An arginine on a strand of 5-hydroxyisourate hydrolase meets three kinds of chemistry at once: an aspartate, a leucine and a lysine, all from the antibody Fv that serves as our starting binder.

Target sequence: MAGITTHVLDTDRGRPAAGVRIDFSVLDNGQWRLIKSVVTNADGRTDGPLLPADKAETGQYQLEFHVDQYFQSRPGTSEADIFIDNPVVRFAVFDAKQHYHVPMLCAPSSFTTYRGS

Starting Fv: VH: QVQLVQSGAEVKKPGSSVKVSCKASGYTFSIYSISWVRQAPGQGLEYLGIIDVLKDATNYNEKFKGRVTITADKSTSTAYMELSSLRSEDTAVYYCARDGPFEVEGLGPPDVWGQGTMVTVSS VL: DVVMTQSPLSLPVTLGQPASISCRSSQSLRIGNLPDGLYWFQQRPGQSPRRLIYEGSNRDSGVPDRFSGSGSGTDFTLKISRVEAEDVGVYYCMQSFESPYTFGQGTKLEIK

Predicted starting complex, target first:
């Protein structure tokens, strides 16, 4: 049912981005509190949801995608072409019973995120 | 597989400093954190601080702030902890440990520990 | 700093009998229904610590199922359903809810 999930795609090469660290946080009393850090698998996904349905709550959440290190370690990538640092995506969960999928589509010079399914 | 191998035991005089190394292998060092914990003889565990290697960011236990410096060298996959102005009370085994990523079963704060480094401070 | 208080500090147990170790924090380690920032470690004599339980109740890979963690908020318990000789050592709880990470005083488990 509900839960929070993500997926990281290297749109520059048309493939999943494996080995991307993602820091997942919740807003608590005006301060961001780290809940967990995960690393994407070979499919560019986490091995389970960032937050399973039975742990989801309404609130404000944040994902920090460490794509800069990923592109720096990717063969054939010039450091001069890496423009995007580490995107931070903040979003609201207004109904804890809904599924929230937050993909990261990234290249060295651009990124896209949205609420997917 | 994942291993943390620490430098050997040291004997130091009060007022000096010690630098303990922690060589990591079997995983991607640059995207994890390394924490440092000590244990005085017959005593419990005490957290010193952490370096987030990816962010090159440190957070120290305030008790040791000003005396402890934690660094990492990505090119050698080695973390270091330096404790200055040593006192007899600093005699302890010093451990490094990898903070694992959350979400993966069996991972989280300190999941793999080094073997420990005995530091003896005596006059 | 969050203070972690363990009891008992010394726990003599007969082989095959259960053991229970309590850990109490000076503040809640929980936000709503999110996972608790509480961990249990075992340190066998002469060895480095080993994590047994993460986020209050989840066993690490390779940890025998006779170990279980329970509790939430401020009160946590580590249980060993049937103590074996290899369980001798010191057990620590640790919180990662707030910096700096802090440990309980340790509970020394011995076979009597």

Every structure and outcome here is a model's prediction, untested by experiment. Binder residues carry H: or L: for the heavy or light chain, target residues have no prefix, and numbering is sequential along each chain.

The arginine is R21, and those neighbours are H:D52, H:L54 and H:K55. CDR-H3 lies along K36 to V38, while the light chain covers R33, a hydrophobic patch of V26, I35 and L51, and the loop from D54 to E57. Each mutant is compared with its parent, the best design so far.

Q: What does H:I31T, in CDR-H1, do to the design?

A: Predicted affinity decreases. The isoleucine rests against V39 and Q69 while its backbone hydrogen-bonds to R21. Threonine is smaller and more polar, so it may cover V39 less well, but the mutant has no reliable pose to check this against. The parent stays.

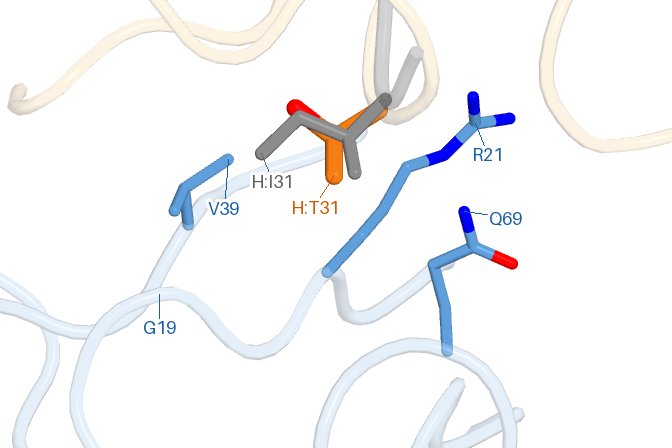
H:I31T near G19, R21, V39 and Q69, with the old side chain gray, the new one orange and target residues blue. In every panel, a dashed line is a polar contact in that particular model; only those that persist from model to model count as bonds in the text.

Q: What about a ring in place of a CDR-L1 glycine, L:G32Y?

A: Predicted affinity is essentially unchanged. Glycine only grazes E57, whereas tyrosine lies against it. Extra contact with a charged loop residue seems to be worth little here, and the glycine is kept.

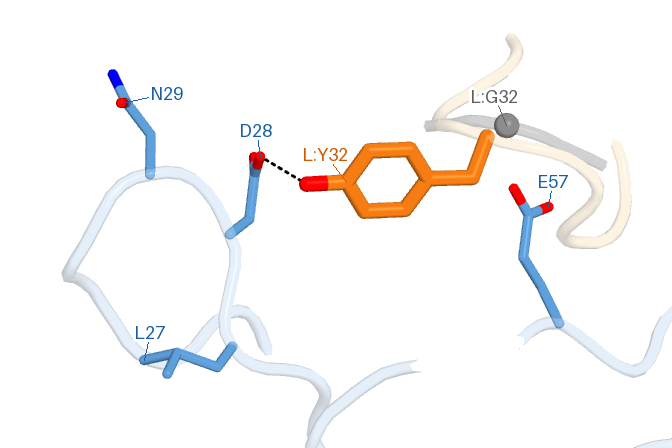
L:G32Y with target residues L27, D28, N29 and E57.

Q: How do three hydrophobic swaps, H:L54I/L:I31A/L:L34W, fare together?

A: By the model, this mutant is far less likely to bind. In the parent, H:L54 contacts R21, H66 and Q69, L:I31 contacts D28 and R33, and L:L34 sits on the hydrophobic patch. Altered branching, lost surface or added bulk could each spoil the fit. With no dependable pose, the blame cannot be divided, and all three are dropped.

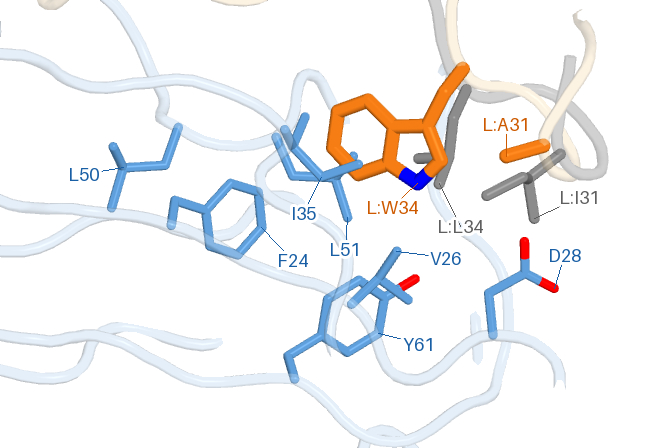
L:L34W and L:I31A among target residues including V26, D28, I35 and L51.

Q: Suppose the CDR-H1 isoleucine becomes its isomer, H:I31L?

A: The modelled interface improves. Leucine keeps the contacts with V39 and Q69 and the backbone bond to R21, and also reaches G19, although L:N33 loses its packing against E57. Taken with the threonine result, this suggests a preference for a nonpolar side chain that branches farther from the backbone. This mutant becomes the parent.

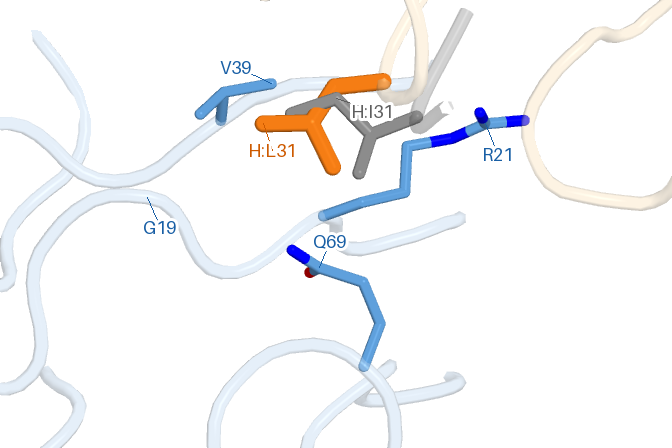
H:I31L beside target residues G19, R21, V39 and Q69.

Q: What follows from H:L31I/L:G32S/L:E98D?

A: Predicted affinity decreases sharply, so the parent stands. The first mutation removes the leucine that reaches G19, the second adds a side chain near E57, and the third shortens a CDR-L3 glutamate that forms a salt bridge with R33. Returning to isoleucine probably explains part of the loss, but the mutant cannot be placed confidently and the other two effects are not isolated.

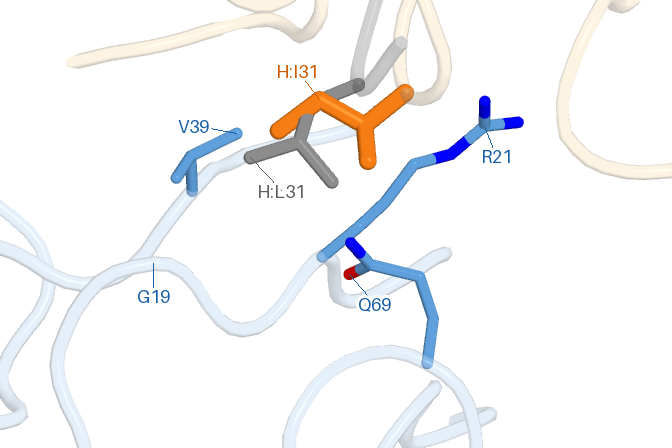
H:L31I with target residues G19, R21, V39 and Q69.

Q: How does CDR-L1 take an acid in place of proline, L:P35E?

A: The modelled interface deteriorates. Proline leans on K55, while glutamate scarcely reaches it and forms no salt bridge. Elsewhere, H:F102 gains contacts with S37 and L:N33 a hydrogen bond to E57, but L:I31 leaves D28 and L:N33 loses its bond to the D54 backbone. The proline, which stays, may help hold the loop's shape.

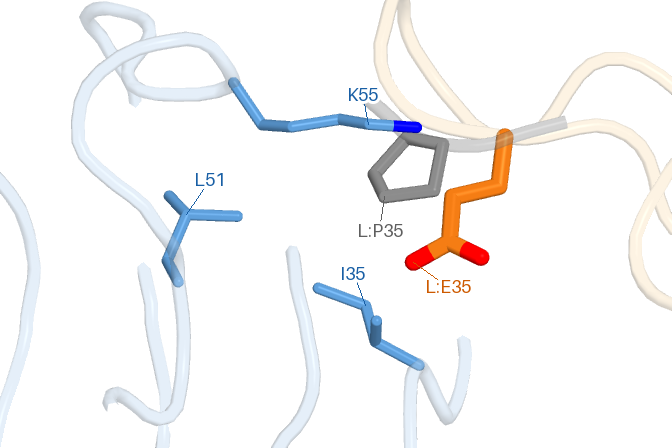
L:P35E near target residues I35, L51 and K55.

Q: What if the CDR-H2 aspartate grows by one carbon, H:D52E?

A: The model finds binding much less likely. Aspartate forms a salt bridge with R21, and glutamate, despite its identical charge, yields no trustworthy pose. The pairing probably depends on exactly where the carboxylate sits. H:D52 is retained.

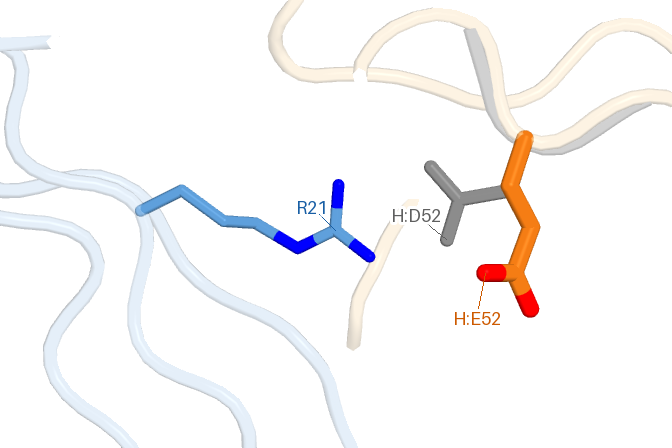
H:D52E and target R21, with the mutant laid onto the parent's pose.

Q: And H:L54Q, two positions along?

A: There is a large decrease in predicted affinity, and the parent is kept. Leucine nestles against R21, H66 and Q69, polar residues that nonetheless offer carbon surfaces to pack against. Glutamine may pay to shed water there without gaining a partner, though its pose is too uncertain to tell.

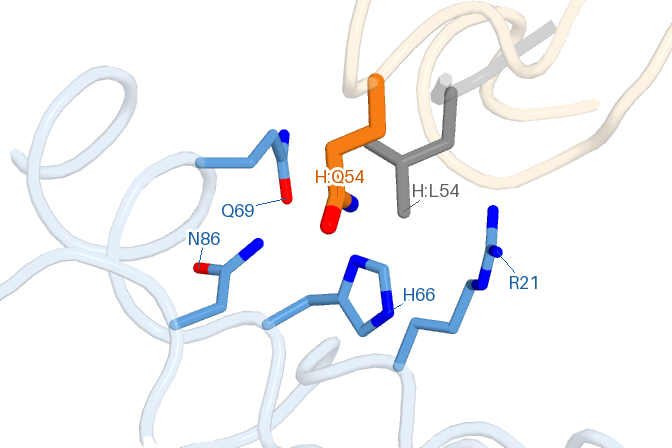
H:L54Q among target residues R21, H66, Q69 and N86.

Q: What happens when the smallest residue becomes the largest, with L:G37W in CDR-L1?

A: Predicted affinity increases greatly. Glycine makes no lasting contact, whereas tryptophan lies across target R33, L34 and I35 and hydrogen-bonds to the L34 backbone. L:I31 gives up R33, but L:N33 gains contacts with K55 and E57 and a bond to the A56 backbone. The indole appears to fill unused space, offering both a broad face and a hydrogen-bond donor. This is the new parent.

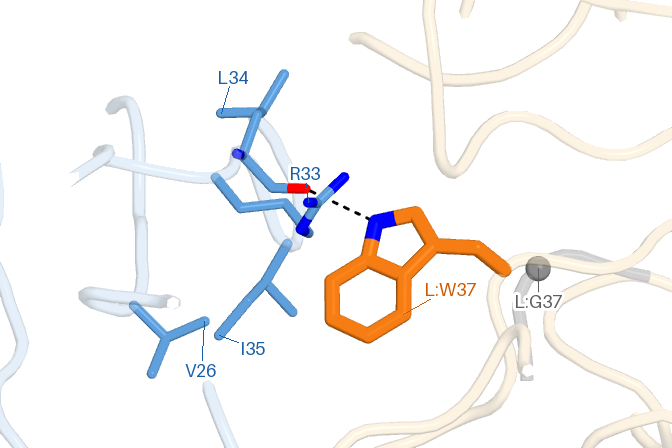
L:G37W with target residues V26, R33, L34 and I35.

Q: Turning to CDR-H3, what is the effect of H:P110L?

A: The mutant is less likely to bind, by the model, and is set aside. Neither residue touches the target consistently, yet H:L107 loses its packing and backbone hydrogen bond with S37. The effect is presumably indirect, passed along through the loop's conformation.

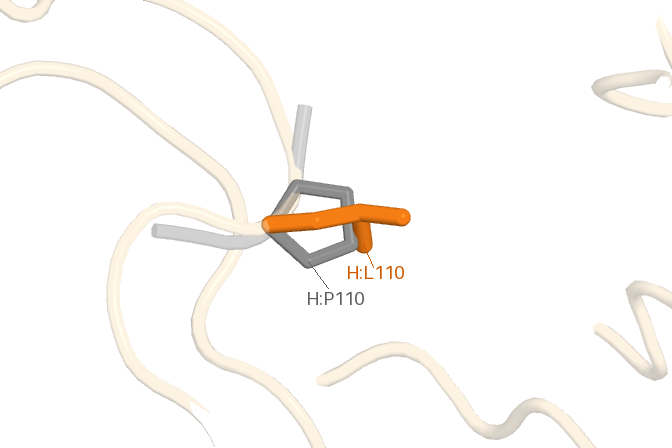
H:P110L, with no target residue close enough to be drawn.

Q: In the same loop, how does H:G106M do?

A: Predicted affinity decreases. Glycine just brushes S37 and V38. Methionine makes a backbone-to-backbone hydrogen bond with S37, but H:L107 loses its own, so the bond merely moves. That exchange does not clearly explain the decline. The parent is unchanged.

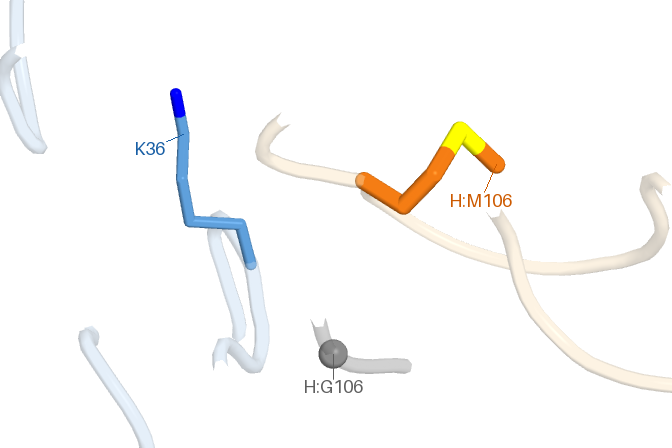
H:G106M near target K36, with the parent laid onto the mutant's pose.

Q: What comes of exchanging one ring for another in CDR-L3, L:F97H?

A: The modelled interface deteriorates markedly. Phenylalanine packs against R33 and bonds to it through the backbone, and histidine keeps both interactions while adding a hydrogen bond. H:P101 also gains V38 and L:I31 regains R33, but H:L107 loses S37 and L:N33 loses K55. The local contacts do not explain the result, though the smaller, more polar ring may be a poorer cover for R33. Phenylalanine stays.

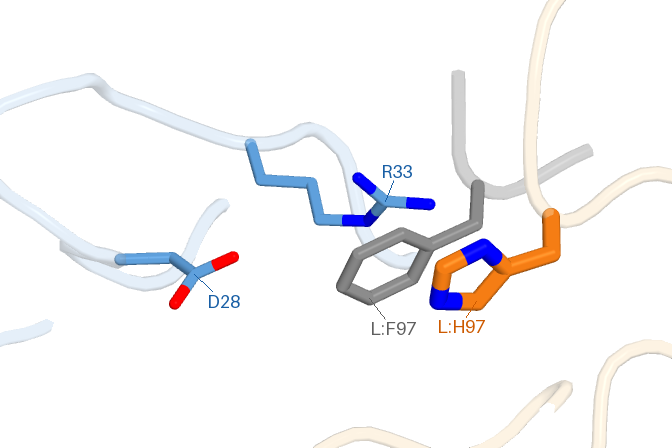
L:F97H beside target residues D28 and R33.

Q: And a negative charge at that position, L:F97E?

A: Predicted affinity decreases steeply, leaving the parent in place. Glutamate keeps the backbone bond and trades packing against R33 for a salt bridge. CDR-L1 contacts shift too: L:I31 picks up R33, L:L34 exchanges V26 and E57 for I35, and L:N33 loses its bond to A56. Both replacements add a polar interaction and fare badly, which suggests that the nonpolar ring matters more.

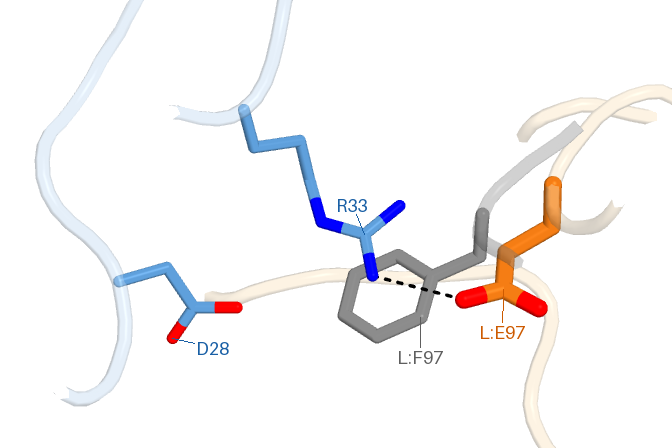
L:F97E beside target residues D28 and R33.

Q: How does the design respond to H:E103G/H:L107Q/H:P110L, all in CDR-H3?

A: The modelled interface improves, and all three are carried forward. H:G103 lightly touches V39 and D47, where glutamate had no stable contact. H:Q107 gives up the leucine's hold on R21 and S37, and H:L110 stays clear of the target. H:Y32 loses V39, but H:P101 now packs against V38 and V39, and H:F102 gains a backbone-to-backbone bond with S37. The loop seems to resettle along the strand. No single mutation can take the credit, and H:P110L was unfavorable alone.

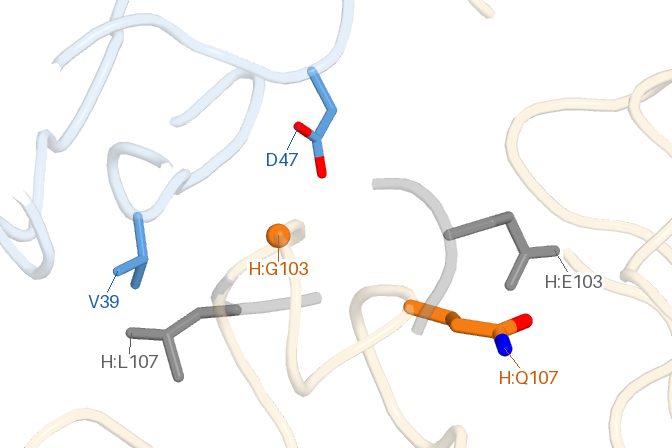
H:L107Q and H:E103G with target V39 and D47, the parent laid onto the mutant's pose.

The best design overall carries H:I31L/H:E103G/H:L107Q/H:P110L/L:G37W. Its interface is confidently modelled, and it is predicted to be far more likely to bind than the start.

Its sequence: VH: QVQLVQSGAEVKKPGSSVKVSCKASGYTFSLYSISWVRQAPGQGLEYLGIIDVLKDATNYNEKFKGRVTITADKSTSTAYMELSSLRSEDTAVYYCARDGPFGVEGQGPLDVWGQGTMVTVSS VL: DVVMTQSPLSLPVTLGQPASISCRSSQSLRIGNLPDWLYWFQQRPGQSPRRLIYEGSNRDSGVPDRFSGSGSGTDFTLKISRVEAEDVGVYYCMQSFESPYTFGQGTKLEIK

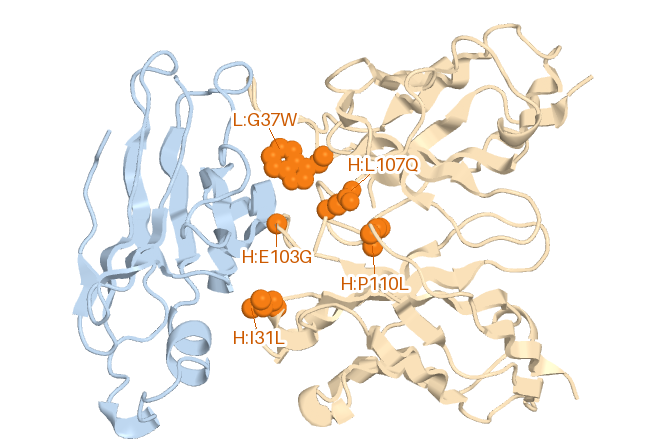
The whole final complex, with the target pale blue, the binder pale orange and side chains that differ from the start as orange spheres.

What, then, does this target want? Around R21, the predictions favor a short acid at H:D52 and leucines at H:L31 and H:L54, alongside H:K55 pairing with D23 and E64. Around R33, they favor large, mostly nonpolar rings at L:W37 and L:F97, flanked by salt bridges from L:E98 to R33 and L:E55 to K36. From K36 to V39, the favored CDR-H3 packs through H:P101 and pairs backbones through H:F102. In CDR-L1, nonpolar L:L34 and L:P35 cover L51, while L:N33 hydrogen-bonds to the D54 to E57 loop.

The predictions argue against making H:L31, H:L54 or L:F97 more polar, lengthening H:D52, or introducing H:G106M or H:P110L alone. They also warn against trading a well-packed residue for an acid simply because K55 or R33 is nearby.